# Minibinder interface on a Priestia recombinase family protein

The binder covers a mostly helical surface on a recombinase family protein from Priestia, where exposed hydrophobic side chains lie among charged and polar ones. The target sequence may represent a single domain.

Target: MIIGYTRPYSEDENLDKQLQALQPFNCDKIYHEKTNSIKKRVEFDEMVASLQPGDTVVVYKFYCIADSTRHLIELIEYFSDNHVHFVSILDDVDTSTEQGKTFFSTIKRIGEFQHDVISERTKAGLQEAKSKGKSGGRPKKPDYNVHRALDMYWSKNYTIAQITEATGISKTTLYRYLDN

Starting binder, 63 residues: MTLEELLSEFRRYSEAQFNGLKNMFEMDVRDLEENMDEDDPEERARYEFSREVFESMKEIAAE

The two are predicted to dock like this:
């Protein structure tokens, strides 16, 4: 099936630009978020749960579906692993083409590099904070991935491993927010 | 992989693909500038990485 996904953002709150760009694809279904709320991505979750091998997901731009580079990379890996084709219209991405497959192969390598660099710098930062005698701080303002992780946890439809894989939120971080 | 290798990969993308990724790194930077806990080493590391990549991509775009 060809599946469209849209959500409001500051330059297209009515979804008019997104729906116009989706028209040539003749989507079998279009998931429409009602708000740009991190807590209320119900349509996204329903779309992901419905995906089957050979399906195509079509969006207007990367930021219509992904909230961070990490989220985008994880979505691309998820689609690739599940044999779902991905199209981002204005970003010139179509994973069913050879150029699009090459783009996504490179994205997986970039994701590994990003993970390694952040992990290495995080370890250095933890050592620095420990040597300065800092204790754990207050709960910080949650980002989108933390909200997604909490929603997945309370839905009771996902394991902790699935949550951490999908959101990039560590088990330790997830439990820290749950203890609030 | 090194940052130079990453940027070399980005140079081979189409203009639309490059700008799409640059916009995503910009979004990371702006979100972390607004919401980052300066005392969280992971968030600092994410900010530093995204800022370095975004600034380098802006330089490439200006060439």
């Amino acid at each position: 099936m060809i599946i469209g996904y849209t959500r409001p953002y500051s330059e297209d709150e009515n979804l008019d630009k997104q729906l116009q760009a989706l028209q040539p694809f003749n989507c079998d279904k279009i998931y429409h978020e009602k708000t740009n709320s991190i807590k209320k991505r119900v349509e996204f979750d329903e779309m992901v749960a419905s995906l089957q091998p050979g399906d195509t997901v079509v969006v207007y731009k990367f930021y219509c579906i992904a909230d961070s580079t990490r989220h985008l990379i994880e979505l691309i890996e998820y689609f690739s692993d599940n044999h779902v084709h991905f199209v981002s219209i204005l970003d010139d991405v179509d994973t069913s083409t050879e150029q699009g497959k090459t783009f996504f192969s490179t994205i997986k390598r970039i994701g590994e590099f990003q993970h390694d660099v952040i992990s290495e710098r995080t370890k250095a930062g933890l050592q620095e904070a420990k040597s300065k005698g800092k204790s754990g701080g207050r709960p910080k303002k949650p980002d989108y991935n933390v909200h997604r992780a909490l929603d997945m946890y309370w839905s009771k439809n996902y394991t902790i491993a699935q949550i951490t894989e999908a959101t990039g939120i560590s088990k330790t971080t997830l439990y820290r927010y749950l203890d609030n | 992989m090194t940052l130079e290798e990453l940027l070399s990969e980005f140079r081979r993308y189409s203009e639309a693909q490059f700008n799409g990724l640059k916009n995503m790194f910009e979004m990371d930077v702006r979100d972390l500038e607004e919401n980052m806990d300066e005392d969280d080493p992971e968030e600092r590391a994410r900010y530093e990485f995204s800022r370095e990549v975004f600034e380098s991509m802006k330089e490439i775009a200006a060439e």

Binder helix 1 rests on target T106, R109, I110 and F113. Helix 2 runs from target D91 and D92, past F103 and I107, to the stretch around F62 and T69. Helix 3 follows the target helix from F113 to L126.

Nothing here was measured: all structures and binding effects are predictions from a structural model. Substitutions are always in the binder, and each mutant is compared with the parent, the best design up to that point.

## The D91/D92 edge and the long target helix

As far as predicted binding goes, L3Y/S14T/A16G/N23D is beneficial. Y3 lies against target F113, which leucine only grazed. T14 keeps serine's hydrogen bond to target D92 and adds packing, while G16 gives up most of alanine's contact with target D91. D23 forms a salt bridge with target K61, where asparagine had no steady partner. The added aromatic contact and charge pair plausibly help, though neither is tested alone. This mutant becomes the parent.

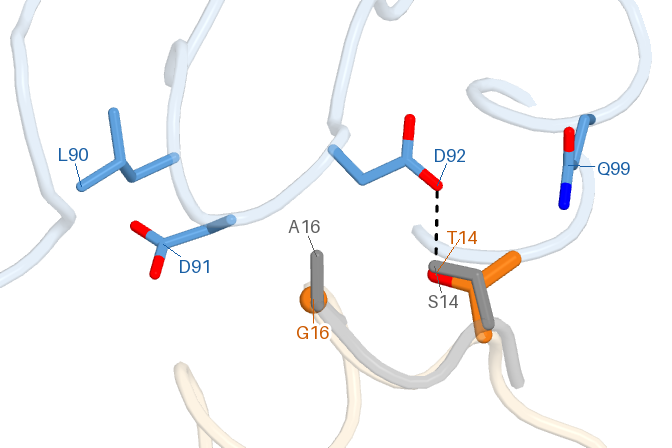
A16G and S14T near target L90, D91 and D92, with old side chains gray, new ones orange and target residues blue. Here and below, any dashes link polar atoms that lie close in one sampled model; the text counts only contacts that most of the models share.

Y13M/E42Y, when placed in the parent, favorably shifts predicted binding. M13 holds on to target F103 but lets go of T106. Glutamate at position 42 touched target T122, whereas tyrosine meets I118 and hydrogen bonds to R70. Its ring and hydroxyl suit such a mixed surface, although either substitution could account for the gain. Both are carried forward.

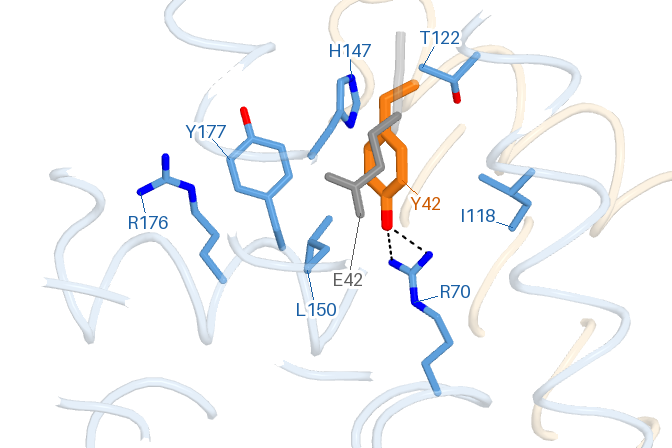
E42Y with target R70, I118 and T122.

The next mutant is L21I/P41L; modelled target binding is preserved. Isoleucine touches the same target residues as leucine, F62, F103 and I107, and L41 takes over proline's contacts with target G125 and L126. Both sites appear to accept a different nonpolar shape. The parent is unchanged.

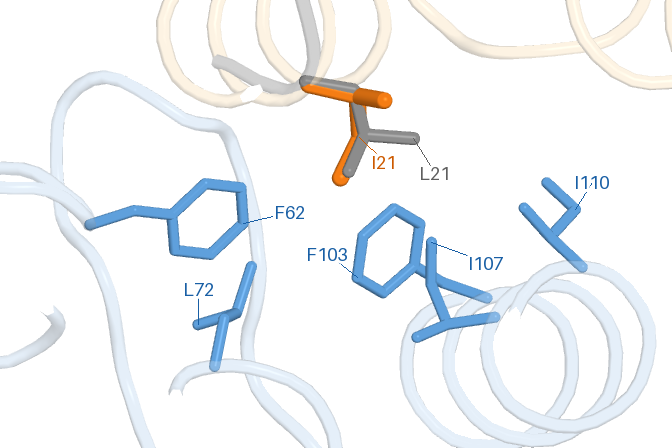
L21I among target F62, F103 and I107.

## Helix 3, its approach loop and the F113 patch

For D37W/P41R/R46F/E52S, the prediction is that binding holds. The binder shifts, and W37 reaches target R138 through P142 and G168, where aspartate had no steady contact. R41 adds target T122. F46 removes a positive charge near target R70 and lies against R70, Q114, I118 and T172, while S52 loses the salt bridge to target R121. The new contacts bring no net benefit, and the parent stays.

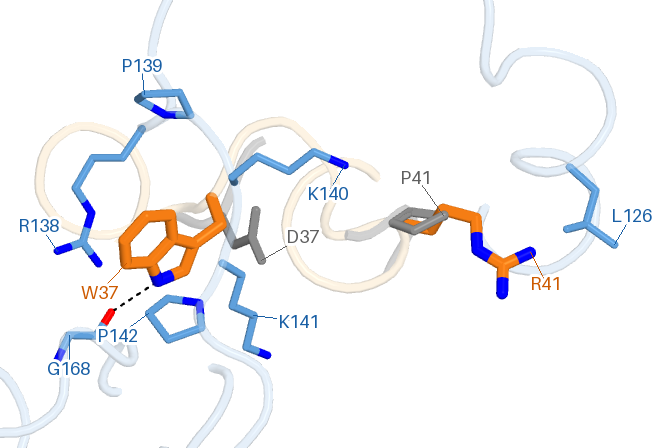
D37W and P41R with target L126, R138 through P142 and G168, the old binder overlaid on the new pose.

In terms of computed binding, E9K/T14I/D28E/F49H is strongly detrimental. K9 loses glutamate's hydrogen bond to target T106 and salt bridge to R109, as expected from reversing the charge. I14 has no hydroxyl for target D92, and the longer E28 loses aspartate's hydrogen bonds to target T69. H49 no longer reaches target F113, nor do binder M1 and Y3 as the pose shifts. With so many anchors disturbed, no single cause stands out. The mutant is dropped.

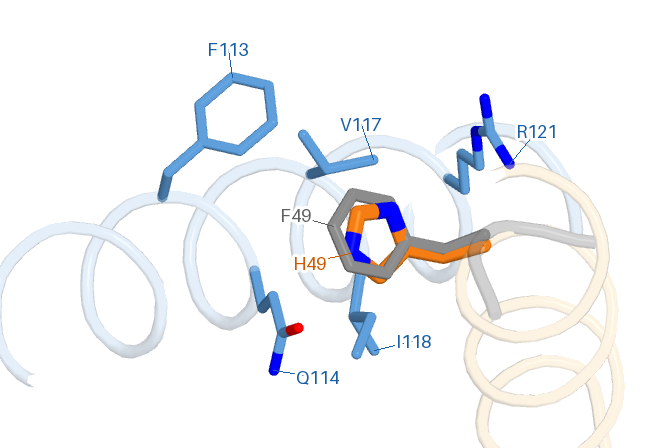
F49H beside target F113, Q114, V117 and I118.

Introducing E43D/R44N leaves predicted binding about where it was. Neither acid at position 43 has a steady target partner, and N44 gives up only arginine's glancing contact with target G125. These side chains seem to contribute little in this parent, which is retained.

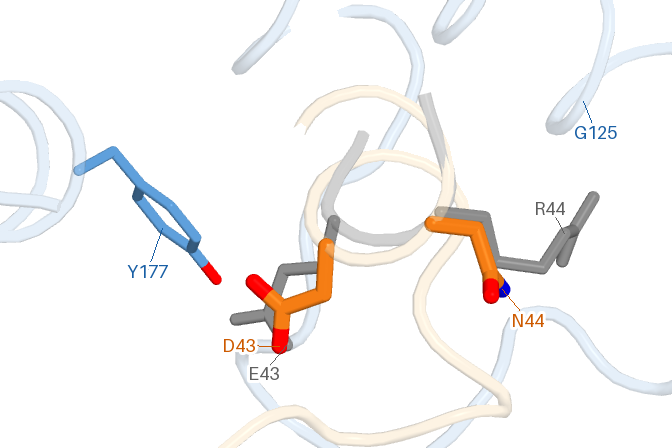
R44N and E43D near target G125 and Y177.

With D37W/E43W, modelled binding is preserved. Like the acids they replace, neither tryptophan finds a lasting contact, so the reach of W37 seen earlier probably depended on the accompanying substitutions or shifted pose. Binder Y42 loses its hydrogen bond to target R70 without evident cost. Neither tryptophan is kept.

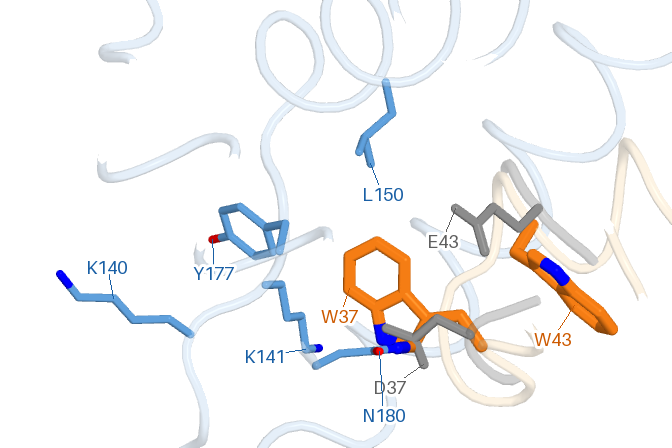
D37W and E43W with target K140, K141 and Y177.

## The hydrophobic face and the T69 region

When the substitutions are L6A/E9L/D23E/E52L, predicted binding worsens. The short A6 still touches target F113 but no longer I110. L9 stays against target T106, yet can neither hydrogen bond to it nor pair with R109. E23 keeps the salt bridge to target K61 while bringing its charge close to D91, and L52 loses the salt bridge to target R121. Since E52S was tolerated in another combination, the other substitutions are likelier causes. The parent stays.

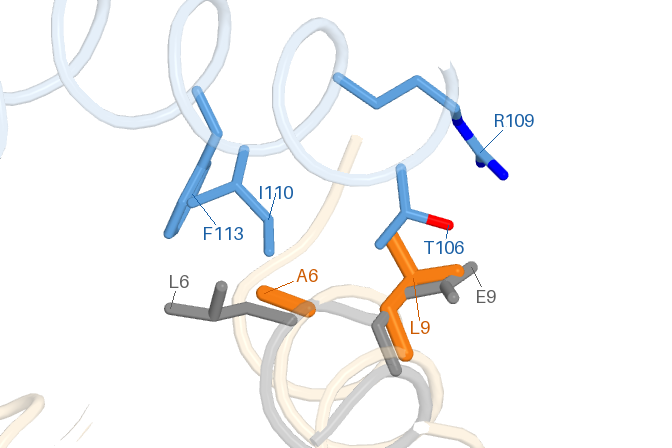
E9L and L6A facing target T106, R109, I110 and F113.

For computed target binding, L21F/M24Y is detrimental. F21 leaves target F62 and F103 for T69 and I110, keeping I107. Y24 loses methionine's contact with target Y63 but hydrogen bonds to the backbone of F62 and A66. Nearby, binder F25, M27 and D28 each lose packing, which suggests that the two rings together crowd helix 2 out of its fit. The mutant is set aside.

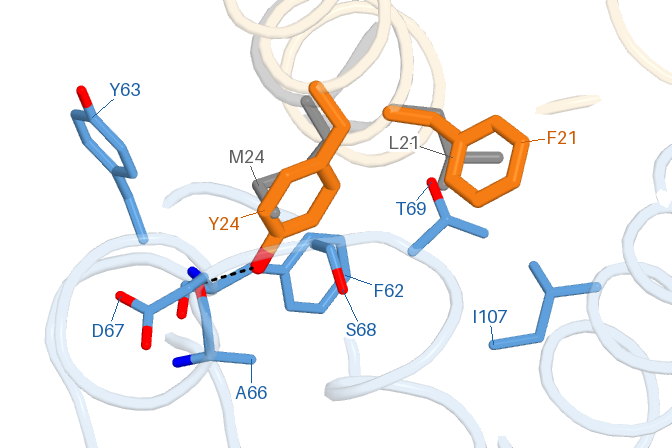
M24Y and L21F against target F62, A66, T69 and I107.

Placed in the parent, L6V/F25Y/R46A/F49Y shifts modelled binding favorably. V6 and Y49 keep their predecessors' contacts on and around target F113. Y25 stays against target T69, and its hydroxyl adds a hydrogen bond to Q114. A46 still touches target I118 but removes the positive charge beside R70. Binder M24 also gains a backbone hydrogen bond to target T69. The new bonds and relieved repulsion are plausible contributors, though R46F removed the same charge in a mutant that gained nothing. This is the new parent.

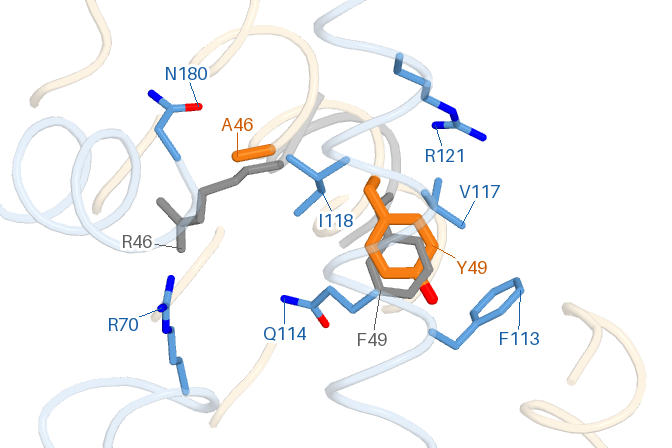
F49Y and R46A with target R70, F113, Q114 and I118.

Next comes V6L/L21I; predicted binding is preserved. Leucine at position 6 touches target I110 and F113 just as valine does, so L6V probably contributed little to the preceding gain. I21 keeps target F103 and I107 and adds F62, again proving an adequate substitute for leucine. The parent is unchanged.

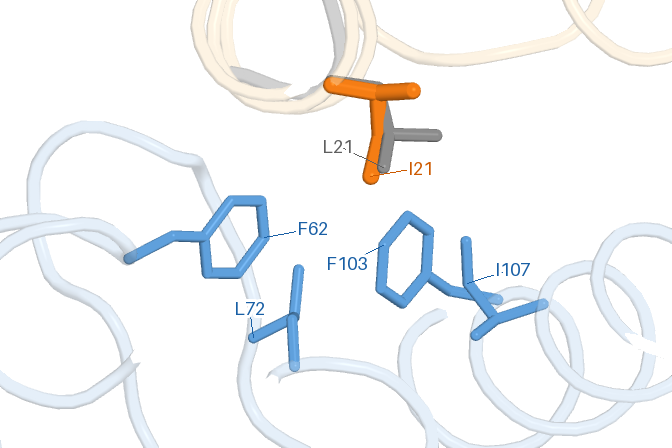
L21I beside target F62, L72, F103 and I107.

## Helices 2 and 3 and the surrounding rim

In the case of M13R/Y25I/D31A/P41Y, predicted binding worsens sharply. The model cannot place this binder reliably, so only the old contacts can be read. M13 lay against target F103, Y25 engaged target T69 and Q114, D31 paired with target K171, and P41 covered target G125 and L126. Putting a charge beside F103 and removing the tyrosine hydroxyl and the acid could all hurt, but the cause is unresolved. The mutant is discarded.

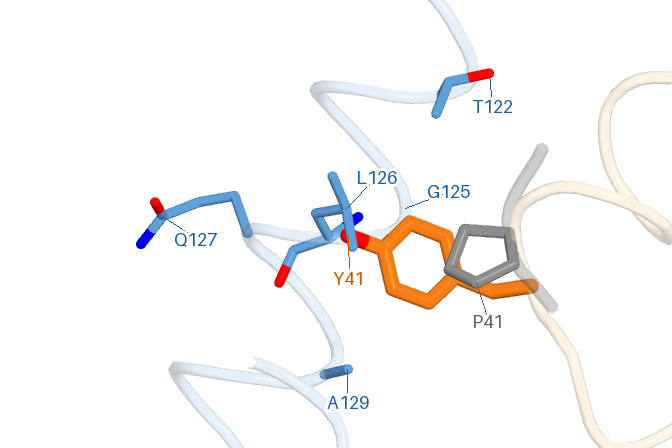
P41Y near target T122, G125 and L126, with the mutant overlaid on the parent's pose.

As far as modelled binding goes, M27R/E38P/D40S/P41F is neutral. R27 adds hydrogen bonds to target Y63 and A66 and a salt bridge to D67, but approaches the like charge of target R7. P38 is as detached as the glutamate was, S40 loses the salt bridge to target R176, and F41 extends to target A129. Binder M24 loses target T69 and L72. Gains and losses may cancel, and the parent stays.

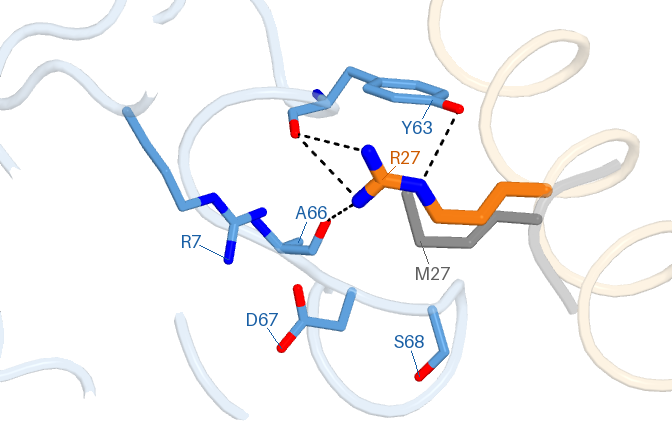
M27R with target R7, Y63, A66 and D67.

Y3A/Y25R/R44K/A45L, once in the parent, shifts computed binding very unfavorably. A3 has only a faint contact with target F113. R25 still hydrogen bonds to target Q114 but loses the ring's contact with T69, so that bond apparently cannot sustain the fit by itself. K44 gives up a marginal contact with target G125, and the bulkier L45 trades target I118 for T122. Binder L21 and M24 also lose contacts, suggesting a looser hydrophobic center. Nothing is carried forward.

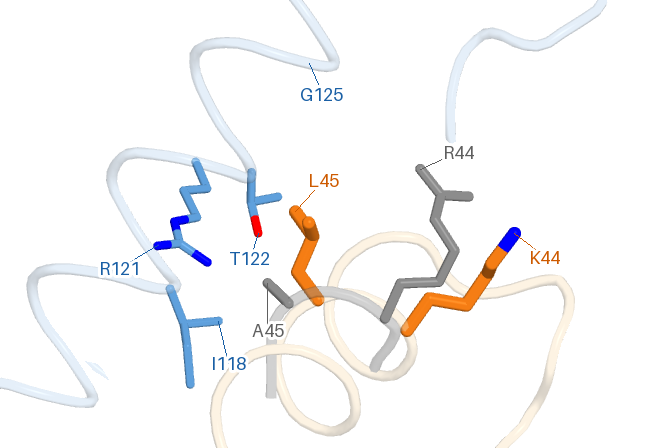
A45L and R44K along target I118, R121, T122 and G125.

The mutant is E9I/G20S/L21E/E43N; predicted binding is greatly diminished. I9 adds target I110 but cannot pair with R109. S20 hydrogen bonds to target D91, which glycine only brushed, while binder T14 and Q17 lose their original hydrogen bonds at D91 and D92. E21 abandons target F103 and I107 to hydrogen bond with T69, as might be expected of a charge on a nonpolar patch. N43 loses the hydrogen bond to target T173 that glutamate makes in this parent. The mutant is dropped.

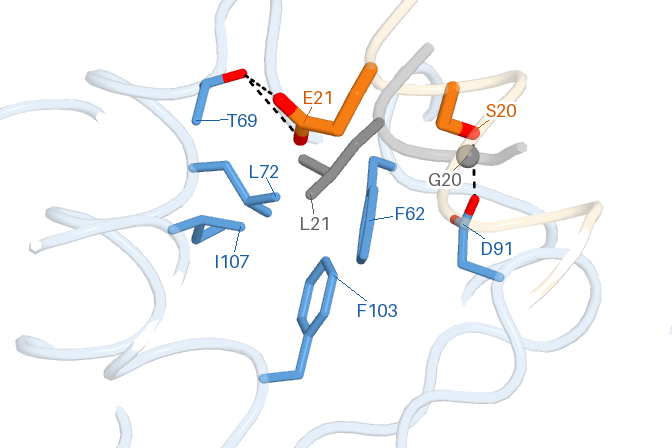
L21E and G20S with target T69, D91, F103 and I107.

Under D39N/Y42K, predicted binding holds. N39 grazes target K134, where aspartate had no steady partner. In this parent Y42 spreads across target I118, T122, T172, Y175 and R176 and hydrogen bonds to D179, whereas lysine keeps only T122. The contacts do not explain why this loss costs so little. The parent is retained.

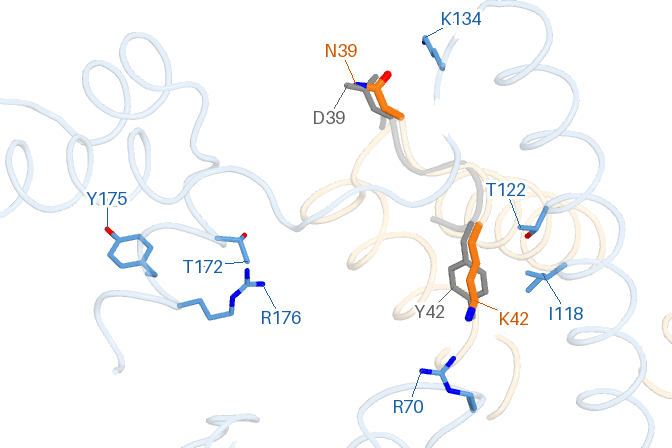
Y42K and D39N near target I118, T122, K134 and R176.

## What the target wants from a binder

The best design combines L3Y/S14T/A16G/N23D, Y13M/E42Y and L6V/F25Y/R46A/F49Y, and is predicted to bind far better than the starting binder.

Final binder: MTYEEVLSEFRRMTEGQFNGLKDMYEMDVRDLEENMDEDDPYERAAYEYSREVFESMKEIAAE

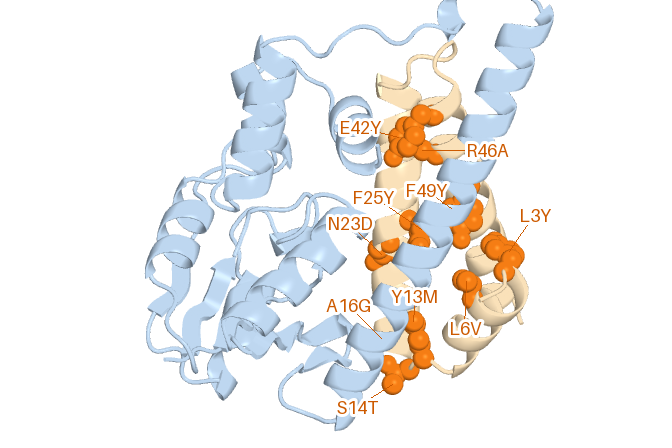
The final complex, with the target pale blue, the binder pale orange and side chains that differ from the start as orange spheres.

Because the substitutions came in groups, preferences at single positions are inferences. The predictions favor a well-fitted hydrophobic center: leucine or isoleucine at binder position 21 against target F103 and I107, methionine at 13 against F103, and methionine at 24 between F62 and L72. Around target F113 they favor aromatic rings at 3 and 49, with valine or leucine at 6. Tyrosine at 25 serves both target T69 and Q114, and alanines at 45 and 46 fit against I118.

The favored polar anchors are binder E9 with target R109, T14 and Q17 with the D91/D92 edge, and D28 with T69. Every mutant replacing E9 is predicted to bind worse, though each carries other substitutions.

The predictions argue against a charge at 21, bulky rings at both 21 and 24, loss of the ring at 25, and thinning the cover over target I110 and F113. Binder positions 37 to 44 tolerate many substitutions, but extra contacts there do not reliably improve modelled binding.